The target is a GNAT family N-acetyltransferase from Alphaproteobacteria.

Target sequence: MTVTISKTSDIDACHKLRMVVFVEEQKVPVEEEIDDLDDISTHLLAKGVDGAALGTARIYEVGEIGKIGRVCVVKSQRGTGLGARLIEACLAELRQRPHLKQAKLGAQNHAIGFYERFGFRVIGEEYLDGGIPHHDMVLDL

Starting minibinder sequence: RRRRKFYFFAFPYIDERGRERRLYILLIYVEDENGRFRPPRIMIWTATENGHVDPYRIVFRRFSR

In silico complex, binder last:
Amino acid sequence: MTVTISKTSDIDACHKLRMVVFVEEQKVPVEEEIDDLDDISTHLLAKGVDGAALGTARIYEVGEIGKIGRVCVVKSQRGTGLGARLIEACLAELRQRPHLKQAKLGAQNHAIGFYERFGFRVIGEEYLDGGIPHHDMVLDL
Amino acid sequence: RRRRKFYFFAFPYIDERGRERRLYILLIYVEDENGRFRPPRIMIWTATENGHVDPYRIVFRRFSR
Repeated sequence: MTVTISKTSDIDACHKLRMVVFVEEQKVPVEEEIDDLDDISTHLLAKGVDGAALGTARIYEVGEIGKIGRVCVVKSQRGTGLGARLIEACLAELRQRPHLKQAKLGAQNHAIGFYERFGFRVIGEEYLDGGIPHHDMVLDL
Repeated sequence: RRRRKFYFFAFPYIDERGRERRLYILLIYVEDENGRFRPPRIMIWTATENGHVDPYRIVFRRFSR
């Protein structure tokens, strides 16, 4: 199955995926899932050849830090490498912005090993986001 | 910070091929600069049981011919 990843202005497609994965599947409270950061974010969307939305991520800036968040992949696409392709696309976009020094994300604990393969390192202590344990991770751009 | 109200509904149904799918409805109300909630942003979509979101399509049928 051919999947393309690109920047998108179709925030509805991104929100639909996030509702299915984070809210319905992972039980994140809906009022915590959609926030005002969406308005200042660059959104990436992975689509199949039929136009079906399969995965998404967002990036936004805080000073010299590029934040990556809301990374999700539909259940049928997990373990296919699509999540890695989304992270690579986020990093490629952030690296095009010369004022940024680091990428930063909050990883669910089970995903720490996944992000470490890109060069992310855990920083700080565990915290809850949407009721799910997380650690912040950083990568030098 | 503007307040938001969310109403999220998921309804299972069986498609014409006998597969289980979900119909989703999300209503998002955002407080405007005057403290009032305007008519909501409305999203309606379907997905497979594996979360494969269908391309957005509004299909209305007139029940009179």

All structures and outcomes described here are computational predictions, and none has been measured in the laboratory.

## Variant 1: F6Y and W45F

The binder's Phe6 rests against the target's Val30, Glu31 and Ile34, and its Trp45 against the target's Lys16 and Met19. With F6Y and W45F, the predicted binding is weakened relative to the starting design, which remains the working design.

The model cannot place this variant reliably, so there are no new contacts to interpret. The added hydroxyl, the smaller ring at position 45, or both could be responsible.

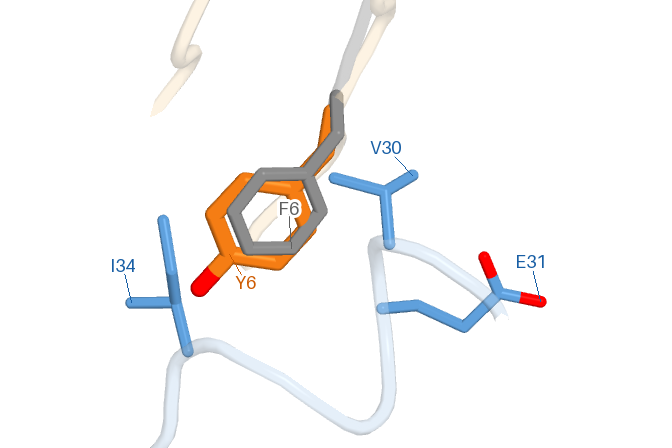
F6Y beside the target's Val30, Glu31 and Ile34, with the old side chain gray, the new one orange and target residues blue. These views use one predicted model apiece and draw its polar contacts as dashes; the text follows the consensus of the predictions, so the two can differ.

## Variant 2: R22G and R41K

The binder's Arg22 forms a salt bridge with target Glu24, while Arg41 forms one with target Asp12 and hydrogen-bonds to His15. The variant carrying R22G and R41K is predicted to bind about as tightly as the working design, and is not adopted.

Lys41 keeps the salt bridge but not the hydrogen bond, and Gly22 makes no lasting contact. The lost interactions may be dispensable, or offset by new packing of binder Phe8 on target Glu24 and binder Asn50 on target Ser76.

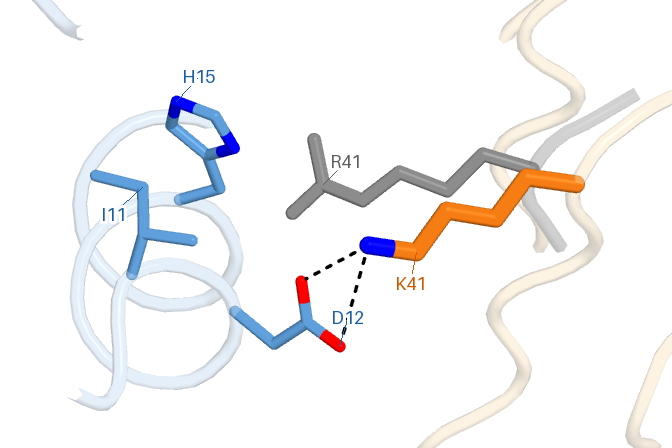
R41K beside the target's Ile11, Asp12 and His15.

## Variant 3: F6V and H52V

F6V shrinks the strand residue lying on the target's Val30, Glu31 and Ile34, and H52V replaces a loop histidine that touches target Leu54. The predicted effect on binding is favorable, and both edits enter the working design.

The binder shifts. Val6 still meets target Val30 and Ile34, Val52 only grazes target Ala52 and Leu54, and binder Trp45 and Val53 leave target Met19 and Leu17, respectively. Smaller side chains may let the binder settle more comfortably, but the contacts do not explain the gain.

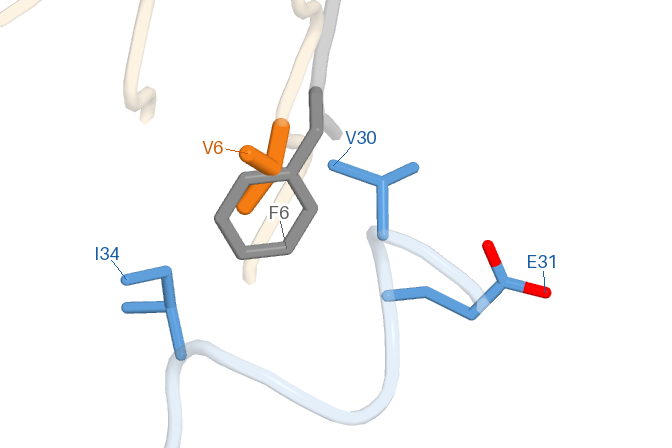
F6V beside the target's Val30, Glu31 and Ile34.

## Variant 4: L26Y and V52A

The binder's Leu26, on its second strand, sits against target Met19, while Val52 skims target Ala52 and Leu54. In the model, L26Y with V52A appears to compromise binding severely, and the pair is dropped.

Tyr26 still meets Met19, and the new alanine just reaches target Val74. The binder moves, with its Val6 trading target Ile34 for Glu31. Tyrosine may be too bulky here, though the trimmed loop residue could also contribute.

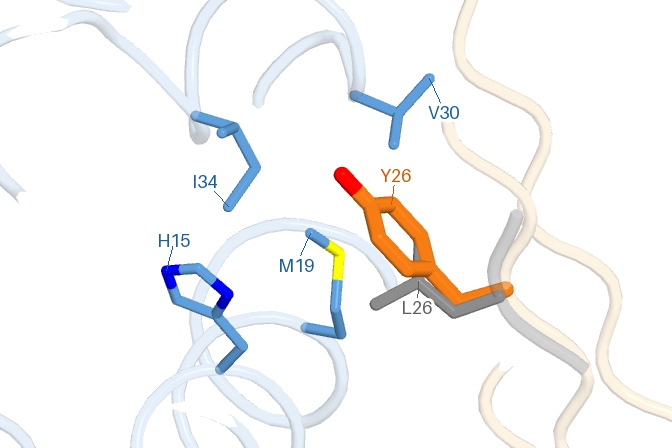
L26Y among the target's His15, Met19, Val30 and Ile34.

## Variant 5: R22Y and R41N

R22Y and R41N replace the arginines paired with the target's Glu24 and Asp12. Predicted binding deteriorates versus the working design, so both arginines stay.

Tyr22 hardly reaches Glu24, and Asn41 offers Asp12 a hydrogen bond in place of a salt bridge. Since losing Arg22 is tolerated alongside Lys41 in variant 2, the missing charge at position 41 is the likelier cause.

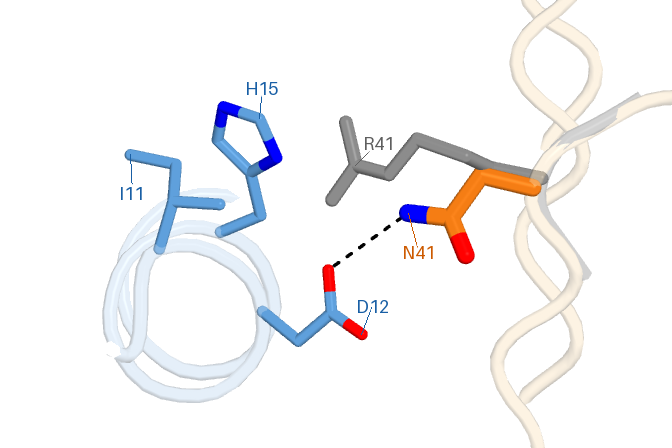
R41N near the target's Ile11, Asp12 and His15.

## Variant 6: F8W and L26I

On the binder's first strand, Phe8 covers the target's Met19, Val23 and Glu24, sharing Met19 with binder Leu26. Adding F8W and L26I is expected to make binding weaker, and neither is kept.

Trp8 extends to target Val30 and Ile26 retains Met19, but the binder shifts and its Val6 loses target Ile34. A larger ring, or a side chain branched closer to the backbone, may fit this helical surface less well. Touching more residues need not mean a better fit.

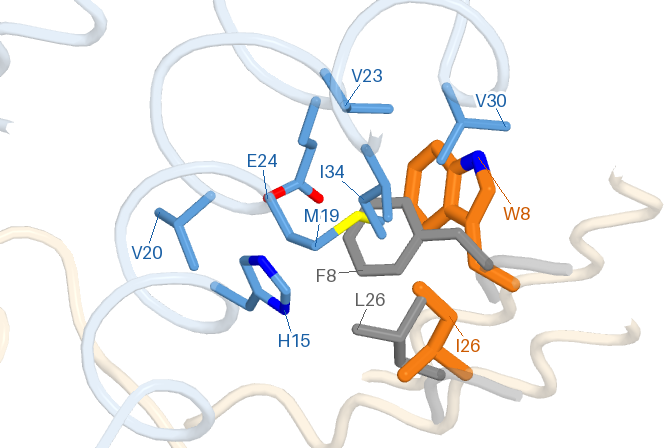
F8W and L26I with target residues including Met19, Val23, Glu24 and Val30.

## Variant 7: R41E and W45E

On the binder's third strand, Arg41 engages target Asp12 and His15, and Trp45 leans on target Lys16. For R41E with W45E, the prediction is greatly weakened binding, and the working design stands.

No dependable bound arrangement emerges. Glu41 would plausibly be repelled by Asp12, and Glu45, although it could in principle pair with Lys16, gives up a broad nonpolar surface.

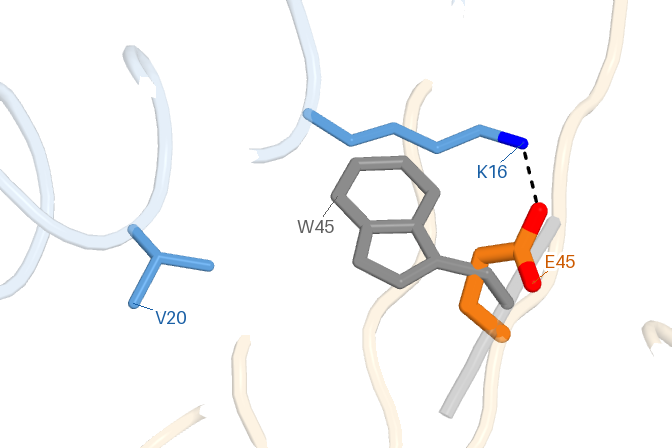
W45E beside the target's Lys16 and Val20.

## Variant 8: R4Y and L26D

The binder's Arg4 lies against target Asp36 and forms a salt bridge with it, while Leu26 contacts target Met19. The variant with R4Y and L26D is predicted to bind far less tightly than the working design, and is discarded.

Tyr4 hydrogen-bonds to Asp36 and rests on target Ile34 and Asp35, while Asp26 only brushes target His15 and Met19. Binder Arg41 also loses its bond to His15. Removing a charge pair and placing a carboxylate beside methionine are both likely costs.

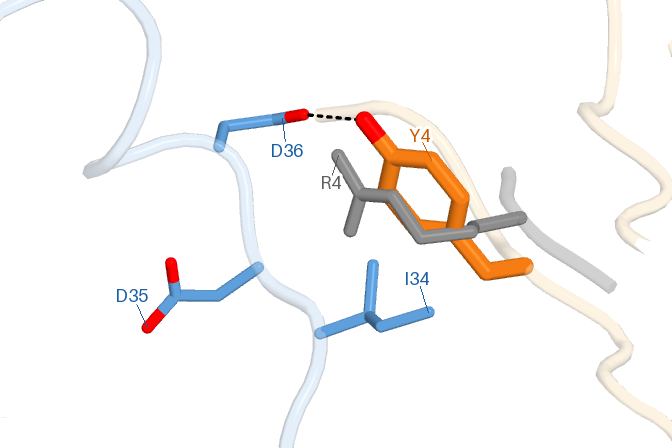
R4Y beside the target's Ile34, Asp35 and Asp36.

## Variant 9: F8M and R41N

F8M replaces the ring over the target's Met19, Val23 and Glu24, and R41N removes the arginine serving target Asp12 and His15. The computed effect is unfavorable, so neither edit is carried forward.

Met8 holds Met19 and Val23 but not Glu24, and Asn41 finds no stable partner. A new salt bridge between binder Arg1 and target Asp36 apparently cannot make up for the combined loss of ring and charge.

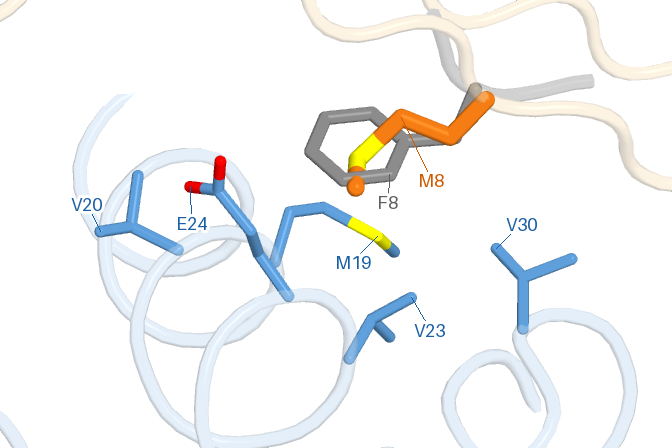
F8M facing the target's Met19, Val20, Val23, Glu24 and Val30.

## Variant 10: F8Y and A10H

The binder's Phe8 contacts target Met19, Val23 and Glu24, and its strand neighbor Ala10 lies just within reach of Glu24. As modelled, F8Y with A10H appears to compromise binding heavily, and the working design is retained.

Tyr8 hydrogen-bonds to Glu24, which His10 scarcely touches. Meanwhile binder Arg22 loses its salt bridge to that glutamate, and binder Tyr24 comes off target Val20. The larger polar side chains may crowd a site that is already well served.

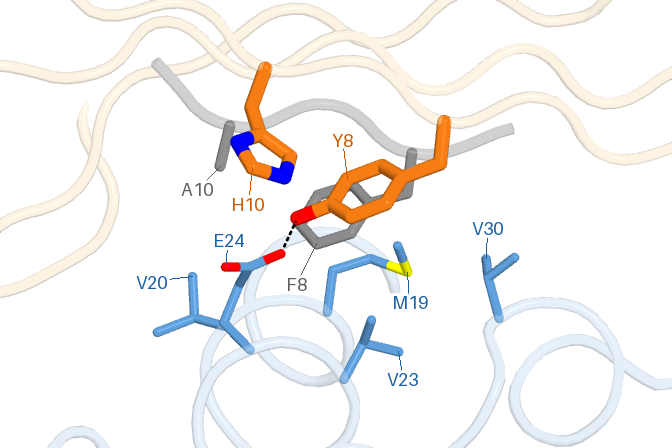
F8Y and A10H with target residues including Val20, Val23 and Glu24.

## Variant 11: M43F and W45V

The binder's Met43 lies along target Asp12 and Lys16, and Trp45 also rests on Lys16. With M43F and W45V, predicted binding deteriorates sharply, and both edits are set aside.

The modelled placement is too uncertain to reveal contacts. Rigid phenylalanine may not follow the target helix as methionine does, and valine probably cannot cover what tryptophan does.

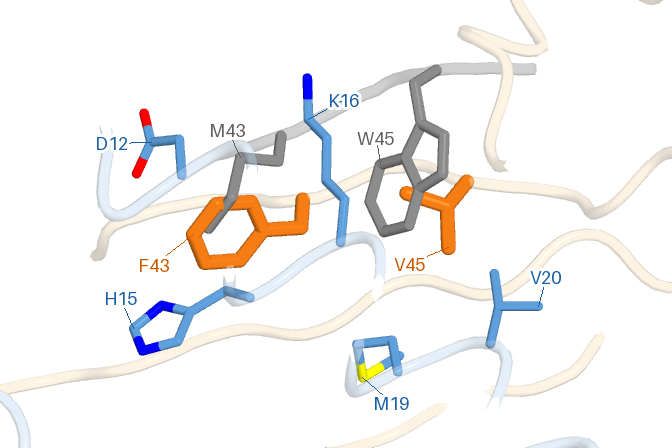
M43F and W45V beside the target's Asp12, His15, Lys16, Met19 and Val20.

## Variant 12: I28G and G51L

The binder's Ile28, on the second strand, contacts target Ile34, while Gly51 in a loop skims target Leu17 and Val74. Adding I28G and G51L should, by prediction, make binding weaker, so the working design is unchanged.

Neither new residue keeps a consistent hold on the target, and binder Val6 also slips off Ile34. Glycine tends to destabilize strands, and leucine cannot adopt every loop shape that glycine can, so either edit might disturb the binder's own structure.

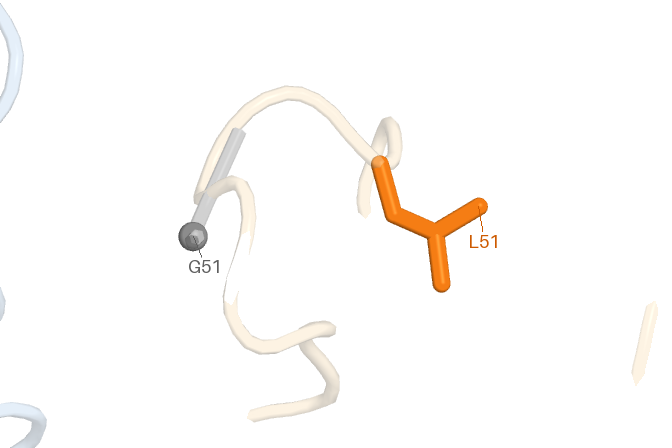
G51L, with the old binder overlaid on the new pose and no target residue near enough to draw.

## Variant 13: F8P and R41L

F8P removes the ring facing the target's Met19, Val23 and Glu24, and R41L replaces the partner of target Asp12 and His15. Binding is predicted to be much weakened relative to the working design, and the variant is dropped.

The model finds no convincing placement. Proline lacks the backbone NH used in strand pairing and may distort the sheet, while leucine cannot complement an aspartate's charge.

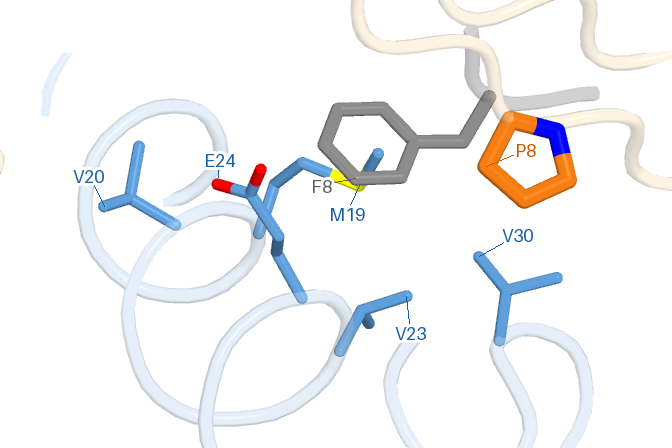
F8P with the target's Met19, Val20, Val23, Glu24 and Val30.

## Variant 14: F8Y and I28S

The binder's Phe8 sits on target Met19, Val23 and Glu24, and Ile28 on target Ile34. With F8Y and I28S, the complex is predicted to hold less tightly, and neither edit is retained.

Tyr8 exchanges Glu24 for target Val30, Ser28 makes no persistent contact, and binder Val6 loses Ile34. Added polarity along a largely nonpolar patch is a plausible cause, though the edits cannot be separated.

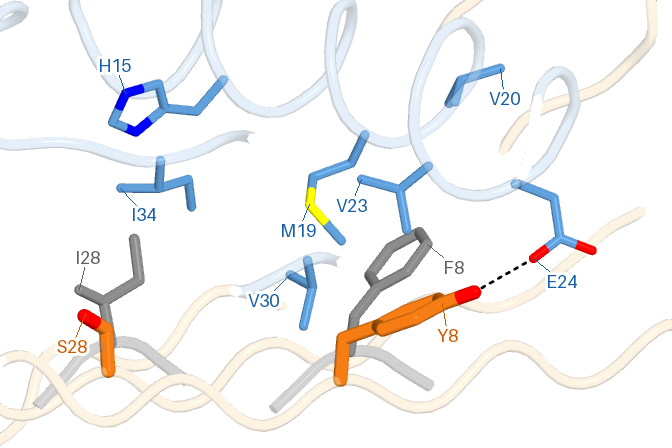
F8Y and I28S with target residues including Met19, Val23, Val30 and Ile34.

## Variant 15: Y24R and R41W

The binder's Tyr24 lies against target Val20 and Glu24 and hydrogen-bonds to the latter, while Arg41 engages target Asp12 and His15. Y24R with R41W is computed to be unfavorable for binding, leaving the working design in place.

Arg24 preserves the packing and forms a salt bridge with Glu24. Trp41 touches Asp12 and hydrogen-bonds to it, but carries no charge. A charge pair gained at Glu24 may simply not replace one lost at Asp12.

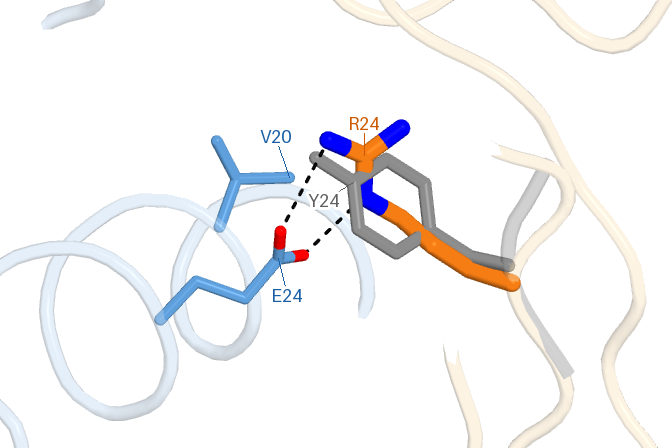
Y24R beside the target's Val20 and Glu24.

## Variant 16: I28V and A47I

The binder's Ile28 rests on target Ile34, whereas Ala47, in a loop, has no regular partner. In the model, I28V with A47I appears to boost binding, and both edits join the working design.

Ile47 now meets target Val20, while Val28 only grazes Ile34 and binder Val6 leaves it. The binder's Trp45 regains target Met19, its Val52 reaches target Leu17, and its Glu49 gains a backbone hydrogen bond with target Ser76. Extra nonpolar cover on Val20 is a likely benefit, though neither edit is tested alone. The restored Met19 contact is less telling, since many variants with weaker predicted binding share it.

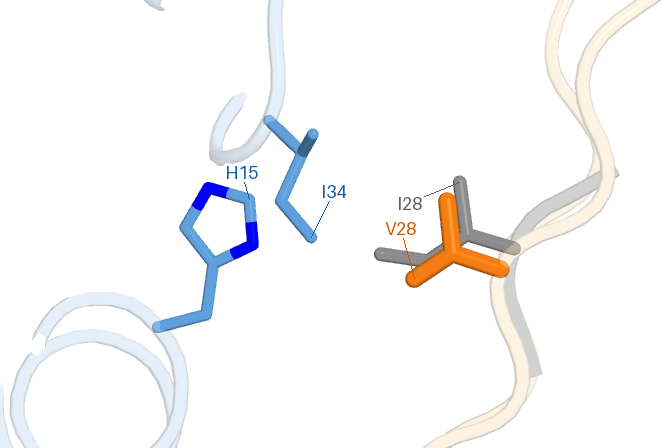
I28V near the target's His15 and Ile34.

## Variant 17: R2K and R41M

The binder's Arg2 makes only glancing contact with target Asp36, while Arg41 bonds with target Asp12 and His15. With R2K and R41M, predicted binding deteriorates versus the working design, and the edits are not kept.

Lys2 remains peripheral, Met41 hardly contacts Asp12, and binder Arg4 loses its packing on Asp36 and a salt bridge to target Asp39. Because R2K conserves charge, the neutral residue at position 41 is the stronger suspect.

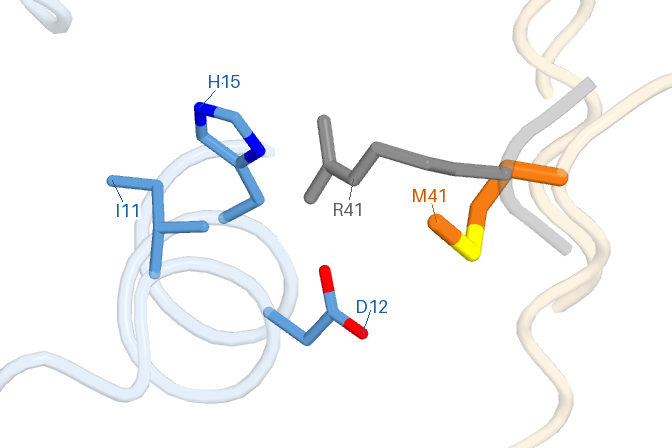
R41M beside the target's Ile11, Asp12 and His15.

## What the predictions favor

The best design overall is variant 16, which carries F6V, I28V, A47I and H52V. It is predicted to bind far better than the starting design, with a confidently modelled interface.

Final sequence: RRRRKVYFFAFPYIDERGRERRLYILLVYVEDENGRFRPPRIMIWTITENGVVDPYRIVFRRFSR

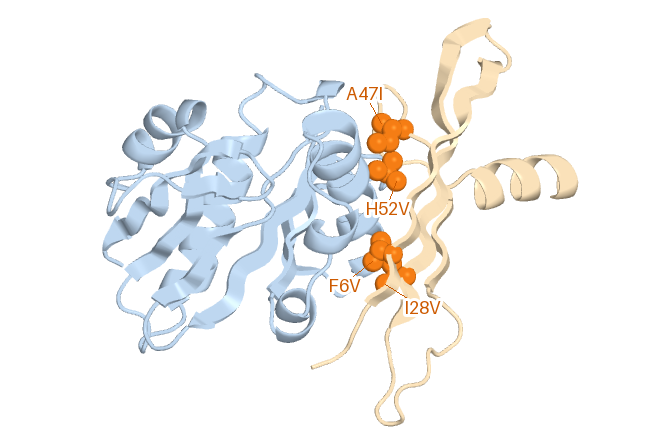
The whole final complex, with the target pale blue, the binder pale orange and side chains that differ from the start as orange spheres.

The predictions favor a nonpolar center over the target helix bearing Lys16, Met19, Val20 and Val23. The binder supplies it through aromatic Phe8, Tyr24 and Trp45, supported by Leu26, Met43 and Ile47. Modest valines suit the flanking binder positions 6, 28 and 52, although all edits come in pairs, so individual preferences are inferences.

Around that center, the models favor positive charges facing the target's acids. The clearest case is binder position 41 opposite target Asp12: lysine appears tolerable in place of arginine, but every variant without a positive charge there fares worse. Binder Arg4 pairs with target Asp36 and Asp39, while binder Arg22, opposite target Glu24, seems more expendable.

The predictions argue against replacing the binder's Phe8 or Trp45, putting a bulky or acidic residue at position 26, and introducing proline at position 8 or glycine or serine at position 28. They favor keeping the aromatic center and the charge pairs around it while extending nonpolar contact toward the target's Val20.